# A nanobody against a Streptosporangiaceae single-strand DNA-binding protein

The target is a single-strand DNA-binding protein from Streptosporangiaceae.

Target sequence: MDRNEVVLVGRLSAVPEQRSMPSGDTLTTWKVIVKRRPGPGRSRRPCDIVPCVTFDPEVADALAAIEARTMIEMTGSLRSRIFGPNGAKVWRYEVEAKTVAPVEPSLSEPSPEPTEPAEPSAPRSVSDLAGVA

Starting nanobody, numbered sequentially rather than by an antibody scheme: QVQLVETGGGLVQAGGSLRLSCVASGGTSGIIAMGWFRQAPGKERDFVAGIVWRNGKAYYQDSVKGRFTISRDNAKNTVYLQMNSLKPEDTAVYYCKAAVPISPDSPELERVWGRGTLVTVSS

The two are predicted to dock like this:
Amino acid sequence: MDRNEVVLVGRLSAVPEQRSMPSGDTLTTWKVIVKRRPGPGRSRRPCDIVPCVTFDPEVADALAAIEARTMIEMTGSLRSRIFGPNGAKVWRYEVEAKTVAPVEPSLSEPSPEPTEPAEPSAPRSVSDLAGVA
Amino acid sequence: QVQLVETGGGLVQAGGSLRLSCVASGGTSGIIAMGWFRQAPGKERDFVAGIVWRNGKAYYQDSVKGRFTISRDNAKNTVYLQMNSLKPEDTAVYYCKAAVPISPDSPELERVWGRGTLVTVSS
Repeated sequence: MDRNEVVLVGRLSAVPEQRSMPSGDTLTTWKVIVKRRPGPGRSRRPCDIVPCVTFDPEVADALAAIEARTMIEMTGSLRSRIFGPNGAKVWRYEVEAKTVAPVEPSLSEPSPEPTEPAEPSAPRSVSDLAGVA
Repeated sequence: QVQLVETGGGLVQAGGSLRLSCVASGGTSGIIAMGWFRQAPGKERDFVAGIVWRNGKAYYQDSVKGRFTISRDNAKNTVYLQMNSLKPEDTAVYYCKAAVPISPDSPELERVWGRGTLVTVSS
């Protein structure tokens, strides 16, 4: 059985945008800002800006109840889109959300266990192909 | 234009309770969601609680879960925040927010903010 699962914890970048589709569905789009941990030898802390979408009204309503810059946890699937004329096709990737909920920003906890968050494996990003056009 | 007015803030001792109210007026048909946010001195505005208007589904920041309750009164276009077991760390200016369509024909939402009401919890 195929598997395509994404979990993101980050901040809403801006208020979600919504538009009507010809099908009658409403497409909701937003972005999640995910900070990368700084490492030795890096001079600044880069972020990933992850484009997200949903057609699910329940997810859209949850986002409307949650303000921009709120720390959220969302689950979904990675979706690819290919568009453009023959010979000039462009790839885009986005996460289609299934769930979204606010989460508390990290605070100093009384936990005695120091946990170093594992730096996620650097994913192969197809966004590096933006210059292929 | 939707306008939001918060009331109910004040000074209370730790362990006490307050109830905040936020009344929406002007162009309020089509409210999608309302919520409460707070800003403590020197901090960014943080989400506290939100409610989806059509079905009343509520969302809470973990730090307030079980102590705060958001509710709505559709007839009065009012959202409430019942705050129990208050702690000094709850001291902040509390802001009401509403998400409403930009126009009746648009799926796009605008966000409207109230001016805030101060809650001070003394130890």

All structures and outcomes here are model predictions, and none has been tested by experiment.

## CDR3 of the binder

If you make V100A/P101L/I102P in the binder's CDR3, predicted binding drops sharply. None of the three original residues holds a steady target contact, yet the mutant has no reliable bound pose. Moving a proline may reshape the loop, but the contacts do not explain the loss. The starting design remains the current lead.

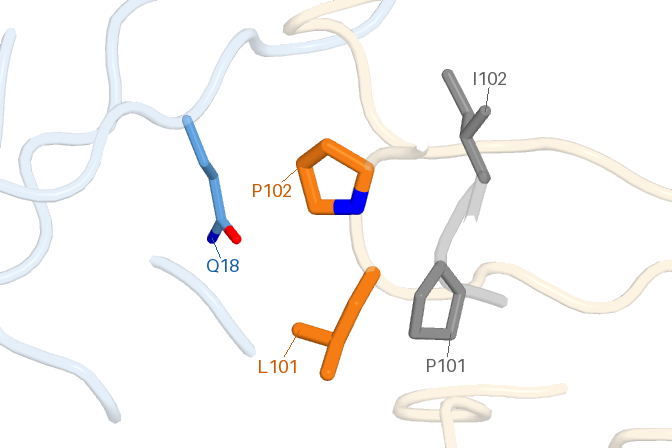
Binder swaps P101L and I102P near target Q18, with old side chains gray, new ones orange and target residues blue. In every panel, a dashed line is a polar contact in that particular model; the discussion ignores those that don't recur across predictions.

The next mutant carries K97L, and its computed affinity falls far below that of the current lead. Binder K97, at the base of CDR3, forms a salt bridge with target E67 and a hydrogen bond to the backbone of target A64. A leucine side chain can make neither, which may be why no dependable pose emerges in this background. The swap is set aside.

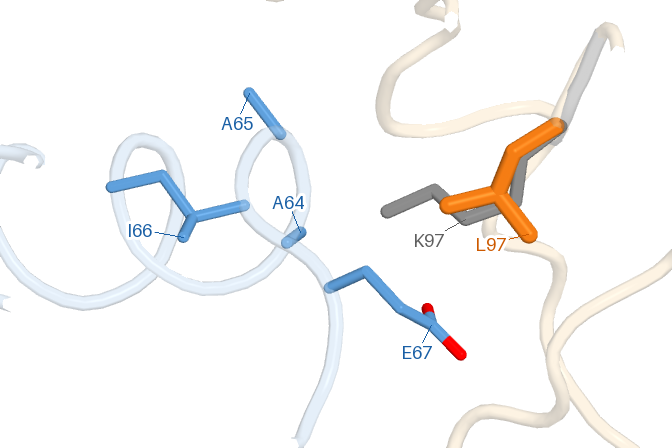
K97L overlaid on the earlier pose, beside target A64 to E67.

The binder bearing E108Q outperforms the current lead in the predictions. Binder E108 in CDR3 only grazes target Q18, whereas glutamine hydrogen-bonds to the backbone of target P16 and Q18. The likely advantage is that an amide, unlike a carboxylate, can donate hydrogen bonds. Removing a negative charge near target E17 may also help. This mutant becomes the current lead.

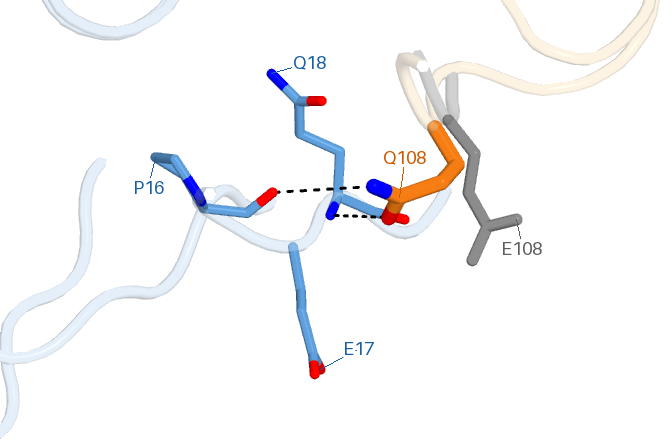
E108Q beside target P16, E17 and Q18, with the old binder overlaid on the new pose.

## The three CDRs around target P16–Q18 and D61–E67

Modelling I32V/G50S/K97L against the target places it above the current lead. In CDR1, binder I32 rests against target D61, while the smaller valine only brushes target D61 and A64. Position 50 in CDR2 grazes target A65 as either glycine or serine. L97 trades the lysine's polar bonds for nonpolar contact with target A65.

The surrounding contacts shift too. Target E67 loses its salt bridge with binder R111 and gains one with framework R45. Binder F37 now meets target I66, and binder Q61 replaces D62 against target E104, with D62 giving up its backbone hydrogen bond. Since K97L alone does badly in the starting design, leucine probably needs this changed context, and no single swap can take the credit. All three are carried forward with E108Q.

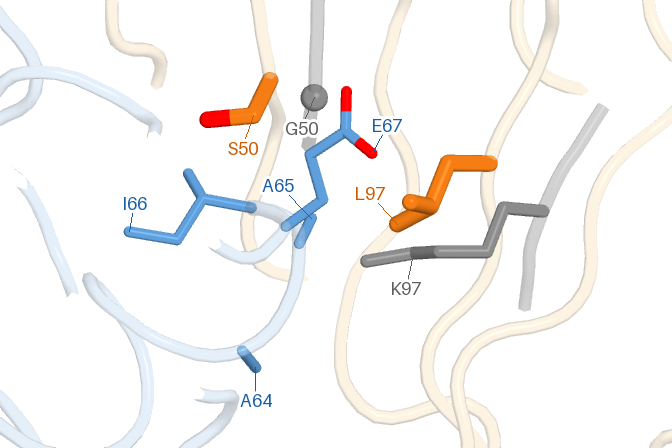
K97L and G50S beside target A64 to E67.

Following V52I/R54L/Q108I, the binder is expected to hold the target far less tightly. In CDR2, V52 touches target D61 and R54 forms a salt bridge with it. Leucine cannot pair with that charge, and isoleucine at 108 cannot reproduce the glutamine's hydrogen bonds. Either loss could explain the lack of a convincing pose. The current lead stands.

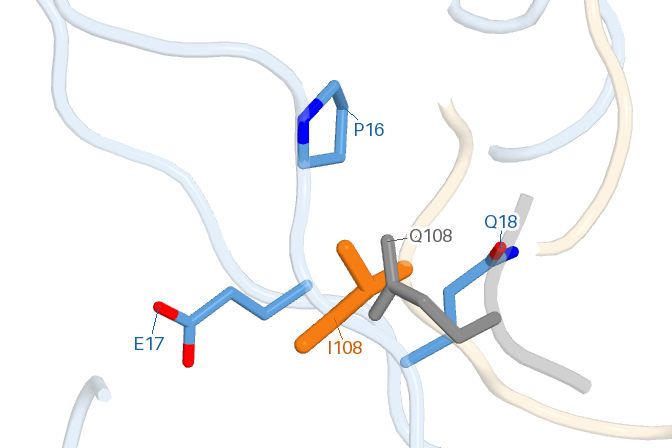
Q108I overlaid on the earlier pose, beside target P16, E17 and Q18.

## Binder R111 and the end of the target helix

R111V is predicted to be strongly detrimental relative to the current lead. R111 in CDR3 lies against target V15 and A64 and hydrogen-bonds to the backbone of target L63 and A64. Carbonyls exposed at the end of a helix generally suit arginine. Valine is short and has no side-chain donor, and the mutant cannot be placed with confidence. Arginine stays.

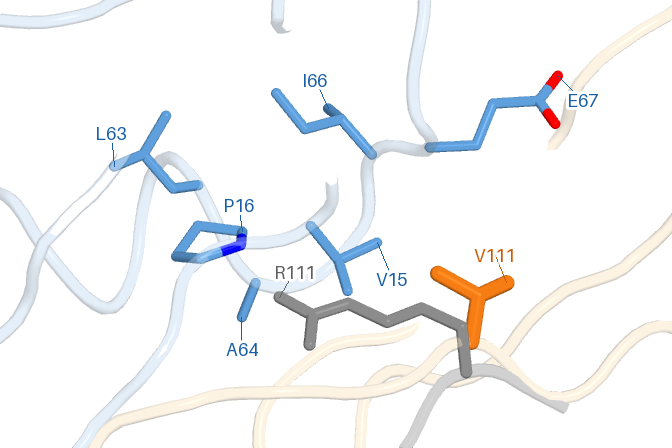
R111V overlaid on the earlier pose, near target V15, L63 and A64.

If you make R111Y instead, modelled binding goes down steeply. Tyrosine offers bulk and a hydroxyl, but no reliable pose results. Its rigid ring presumably cannot follow the arginine's path past target V15 to the helix backbone. The current lead is unchanged.

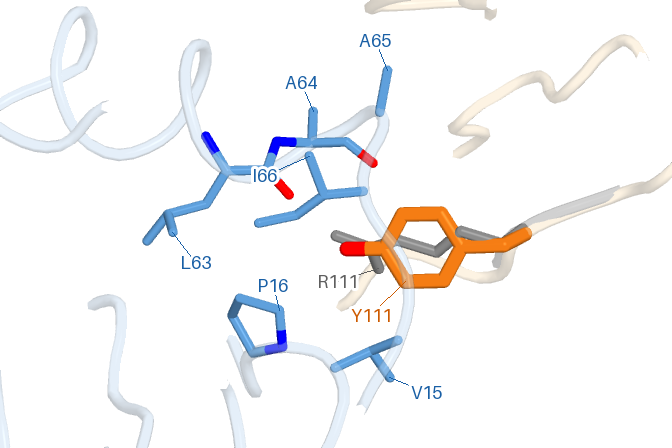
R111Y overlaid on the earlier pose, near target V15, P16 and L63 to I66.

## The face over target A65 and its flanks

With A33Y/L97S/Q108N on the binder, predicted affinity decreases greatly relative to the current lead. Binder A33 in CDR1 and L97 both sit against target A65. Tyrosine may crowd that spot, serine offers less nonpolar surface, and asparagine at 108 may be too short to reach the backbone of target P16 and Q18. No firm pose distinguishes these explanations, and the mutant is dropped.

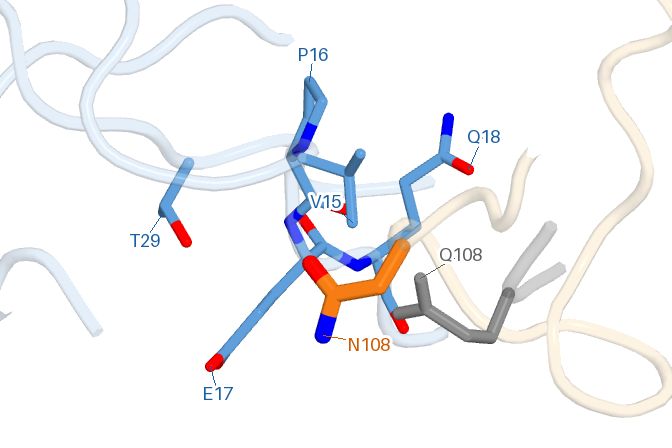
Q108N overlaid on the earlier pose, near target V15 to Q18.

The binder bearing M34R/S50N/Y59E is computed to underperform the current lead by a wide margin. Binder M34 and S50 only skim target A65, while Y59 in CDR2 covers target A62, A101 and P102. Glutamate seems a poor match for that nonpolar patch. Position 34 usually points into the nanobody core, so arginine could also disturb the fold. The binding mode is unresolved, and none of the swaps is kept.

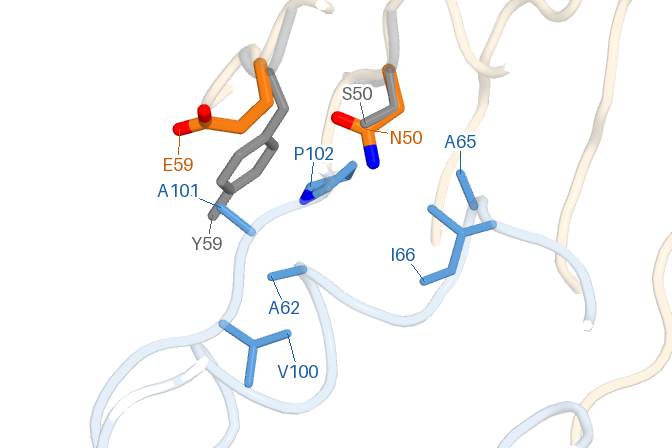
Y59E and S50N overlaid on the earlier pose, near target A62, A65, A101 and P102.

Modelling S50I/L109M/R111Q places it far below the current lead. Isoleucine adds bulk beside target A65, and methionine replaces a CDR3 leucine that contacts target A64. Glutamine at 111 can donate hydrogen bonds but lacks the reach and charge of arginine. Any of these could account for the uncertain pose, and the current lead holds.

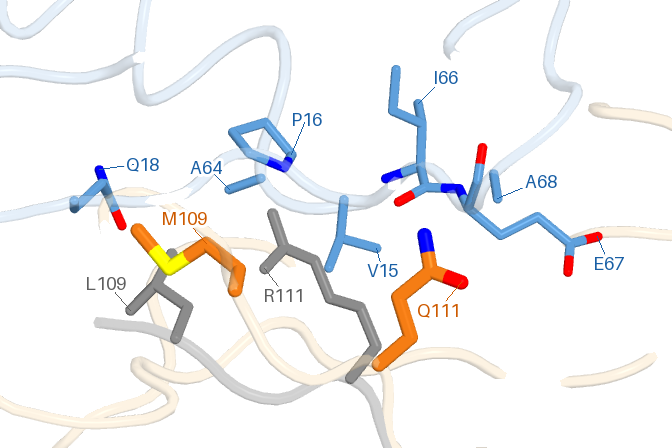
R111Q and L109M overlaid on the earlier pose, near target V15, Q18 and A64.

Following S50G/Q108E/R111Y, the binder is predicted to bind much more weakly. Two swaps restore starting residues, giving up the amide that bonds to target P16 and Q18. R111Y is already very costly alone, so the absence of a credible pose says little about either reversion. The mutant is discarded.

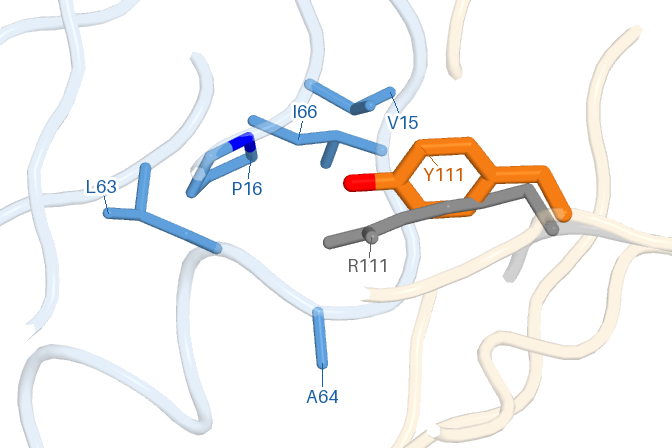
R111Y from this triple mutant overlaid on the earlier pose, near target V15, L63 and A64.

S50W is expected to be highly detrimental compared with the current lead. Binder S50 makes only glancing contact with target A65, so there is little direct interaction to lose. More likely, the large indole does not fit between the two proteins, consistent with the failure to find a dependable pose. Serine is retained.

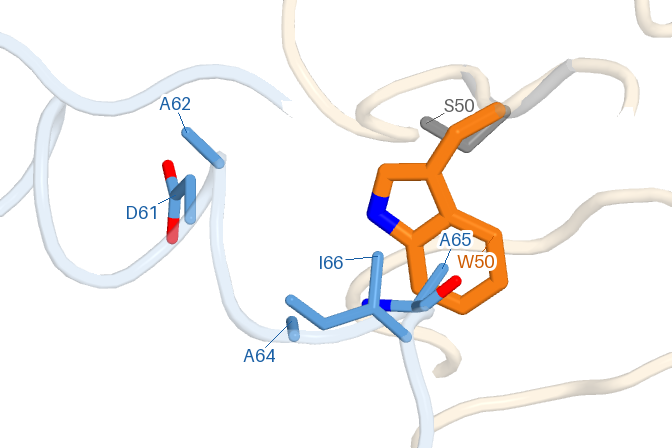
S50W overlaid on the earlier pose, near target D61, A62 and A65.

## CDR2 and CDR3 across the target helix and strand

If you make V52F/L109Y/R111L, computed binding falls a long way. Aromatic rings replace the smaller binder side chains touching target D61 and A64 and may crowd the helix. Leucine at 111 also removes the donors that reach the helix backbone. The mutant has no well-defined pose, the three effects cannot be separated, and the current lead stays.

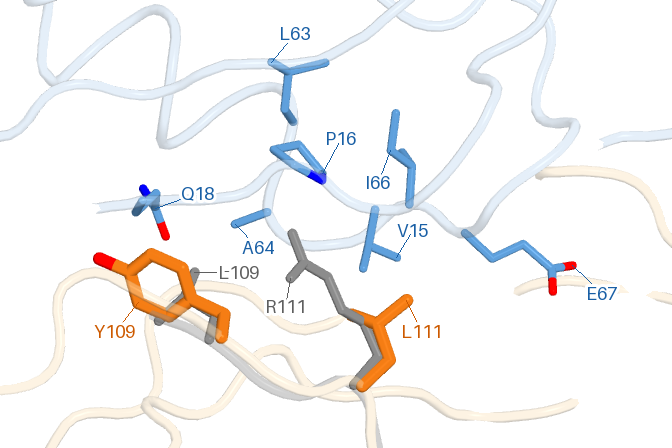
R111L and L109Y overlaid on the earlier pose, near target V15, Q18, L63 and A64.

For S50V/R54L/P107D, predicted affinity is far lower than for the current lead. Valine adds a branch near target A65, and R54L again removes the charge paired with target D61. Binder P107 in CDR3 nestles against target Q18, R19 and T26, and aspartate may loosen the loop while bringing negative charge near target E17. No trustworthy pose shows which matters most, and the swaps are dropped.

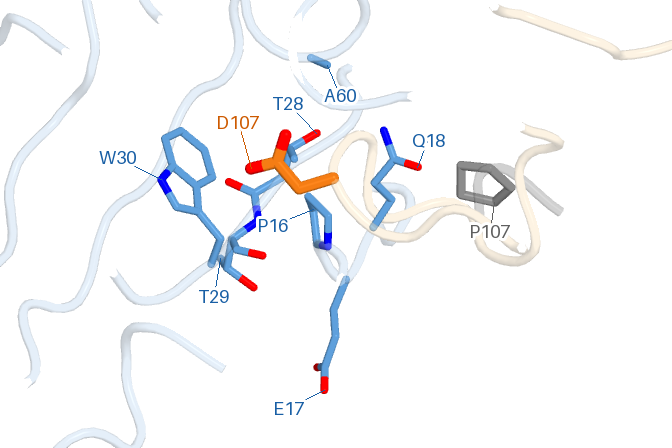
P107D overlaid on the earlier pose, near target P16, E17 and Q18.

The binder bearing R111M falls far short of the current lead in the model. Methionine is long and flexible and might mimic the arginine's contact with target V15 and A64, yet no reliable complex emerges. This suggests that the charged, hydrogen-bonding tip matters, and R111 is kept.

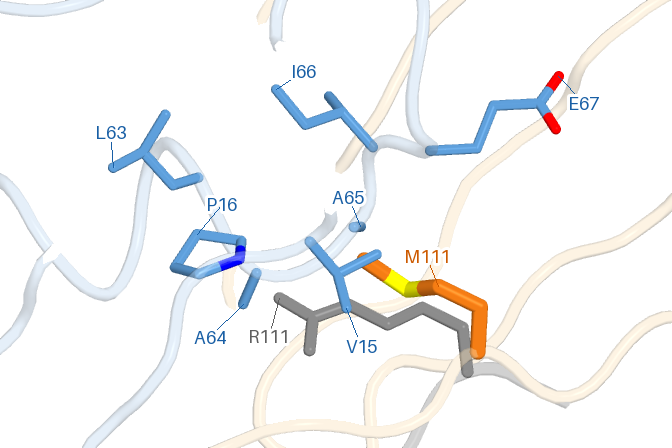
R111M overlaid on the earlier pose, near target V15 and L63 to E67.

Modelling S50G/P101R/Q108E ranks it far beneath the current lead. Binder G50 still grazes target A65, and binder position 101 has no steady contact as either proline or arginine. E108 loses the hydrogen bonds to target P16 and Q18 and the contact with target E17. Elsewhere, binder R45 loses its salt bridge with target E67, while R111 gains a hydrogen bond to the backbone of target I66. The earlier gain from E108Q makes its reversal a likely contributor, though losing the proline may also hurt. The mutant is not kept.

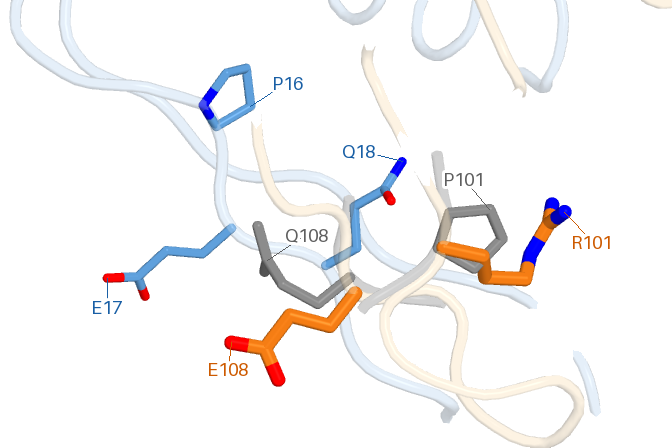
Binder swaps Q108E and P101R, shown with target P16, E17 and Q18.

## The whole interface

The best design is I32V/G50S/K97L/E108Q. It is predicted to bind better than the starting nanobody, and its interface is modelled with moderate confidence.

Final sequence: QVQLVETGGGLVQAGGSLRLSCVASGGTSGIVAMGWFRQAPGKERDFVASIVWRNGKAYYQDSVKGRFTISRDNAKNTVYLQMNSLKPEDTAVYYCLAAVPISPDSPQLERVWGRGTLVTVSS

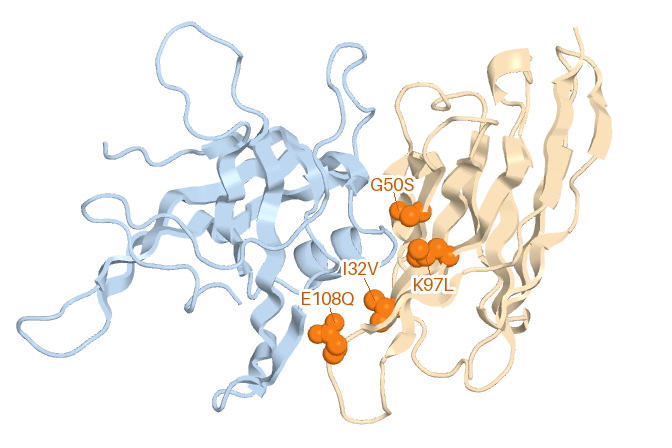
The whole final complex, with the target pale blue, the binder pale orange and the side chains that differ from the start as orange spheres.

## What this target wants from a binder

The predictions favor CDR3 side chains that hydrogen-bond to the target's backbone. Single swaps support glutamine over glutamate at binder 108, facing target P16 and Q18. They also support arginine over valine, tyrosine or methionine at 111, facing target L63 and A64.

Around target A64 and A65, the favored design presents nonpolar A33, L97, A99 and L109, with a small residue at 50. Leucine at 97 depends on context, and is tolerated in a design where binder R45 pairs with target E67. Binder V52 and R54 meet target D61, while F37, F47 and Y59 provide aromatic cover for target A62, I66 and P102. Binder P107 rests on target Q18 and R19. These supporting roles come from the modelled structure rather than from isolated swaps.

The predictions argue against removing R111, placing an acid at 108 or putting a bulky residue at 50. With less certainty, because those swaps come in groups, they also disfavor losing the charge of R54, the ring of Y59 or the original CDR3 prolines at 101 and 107.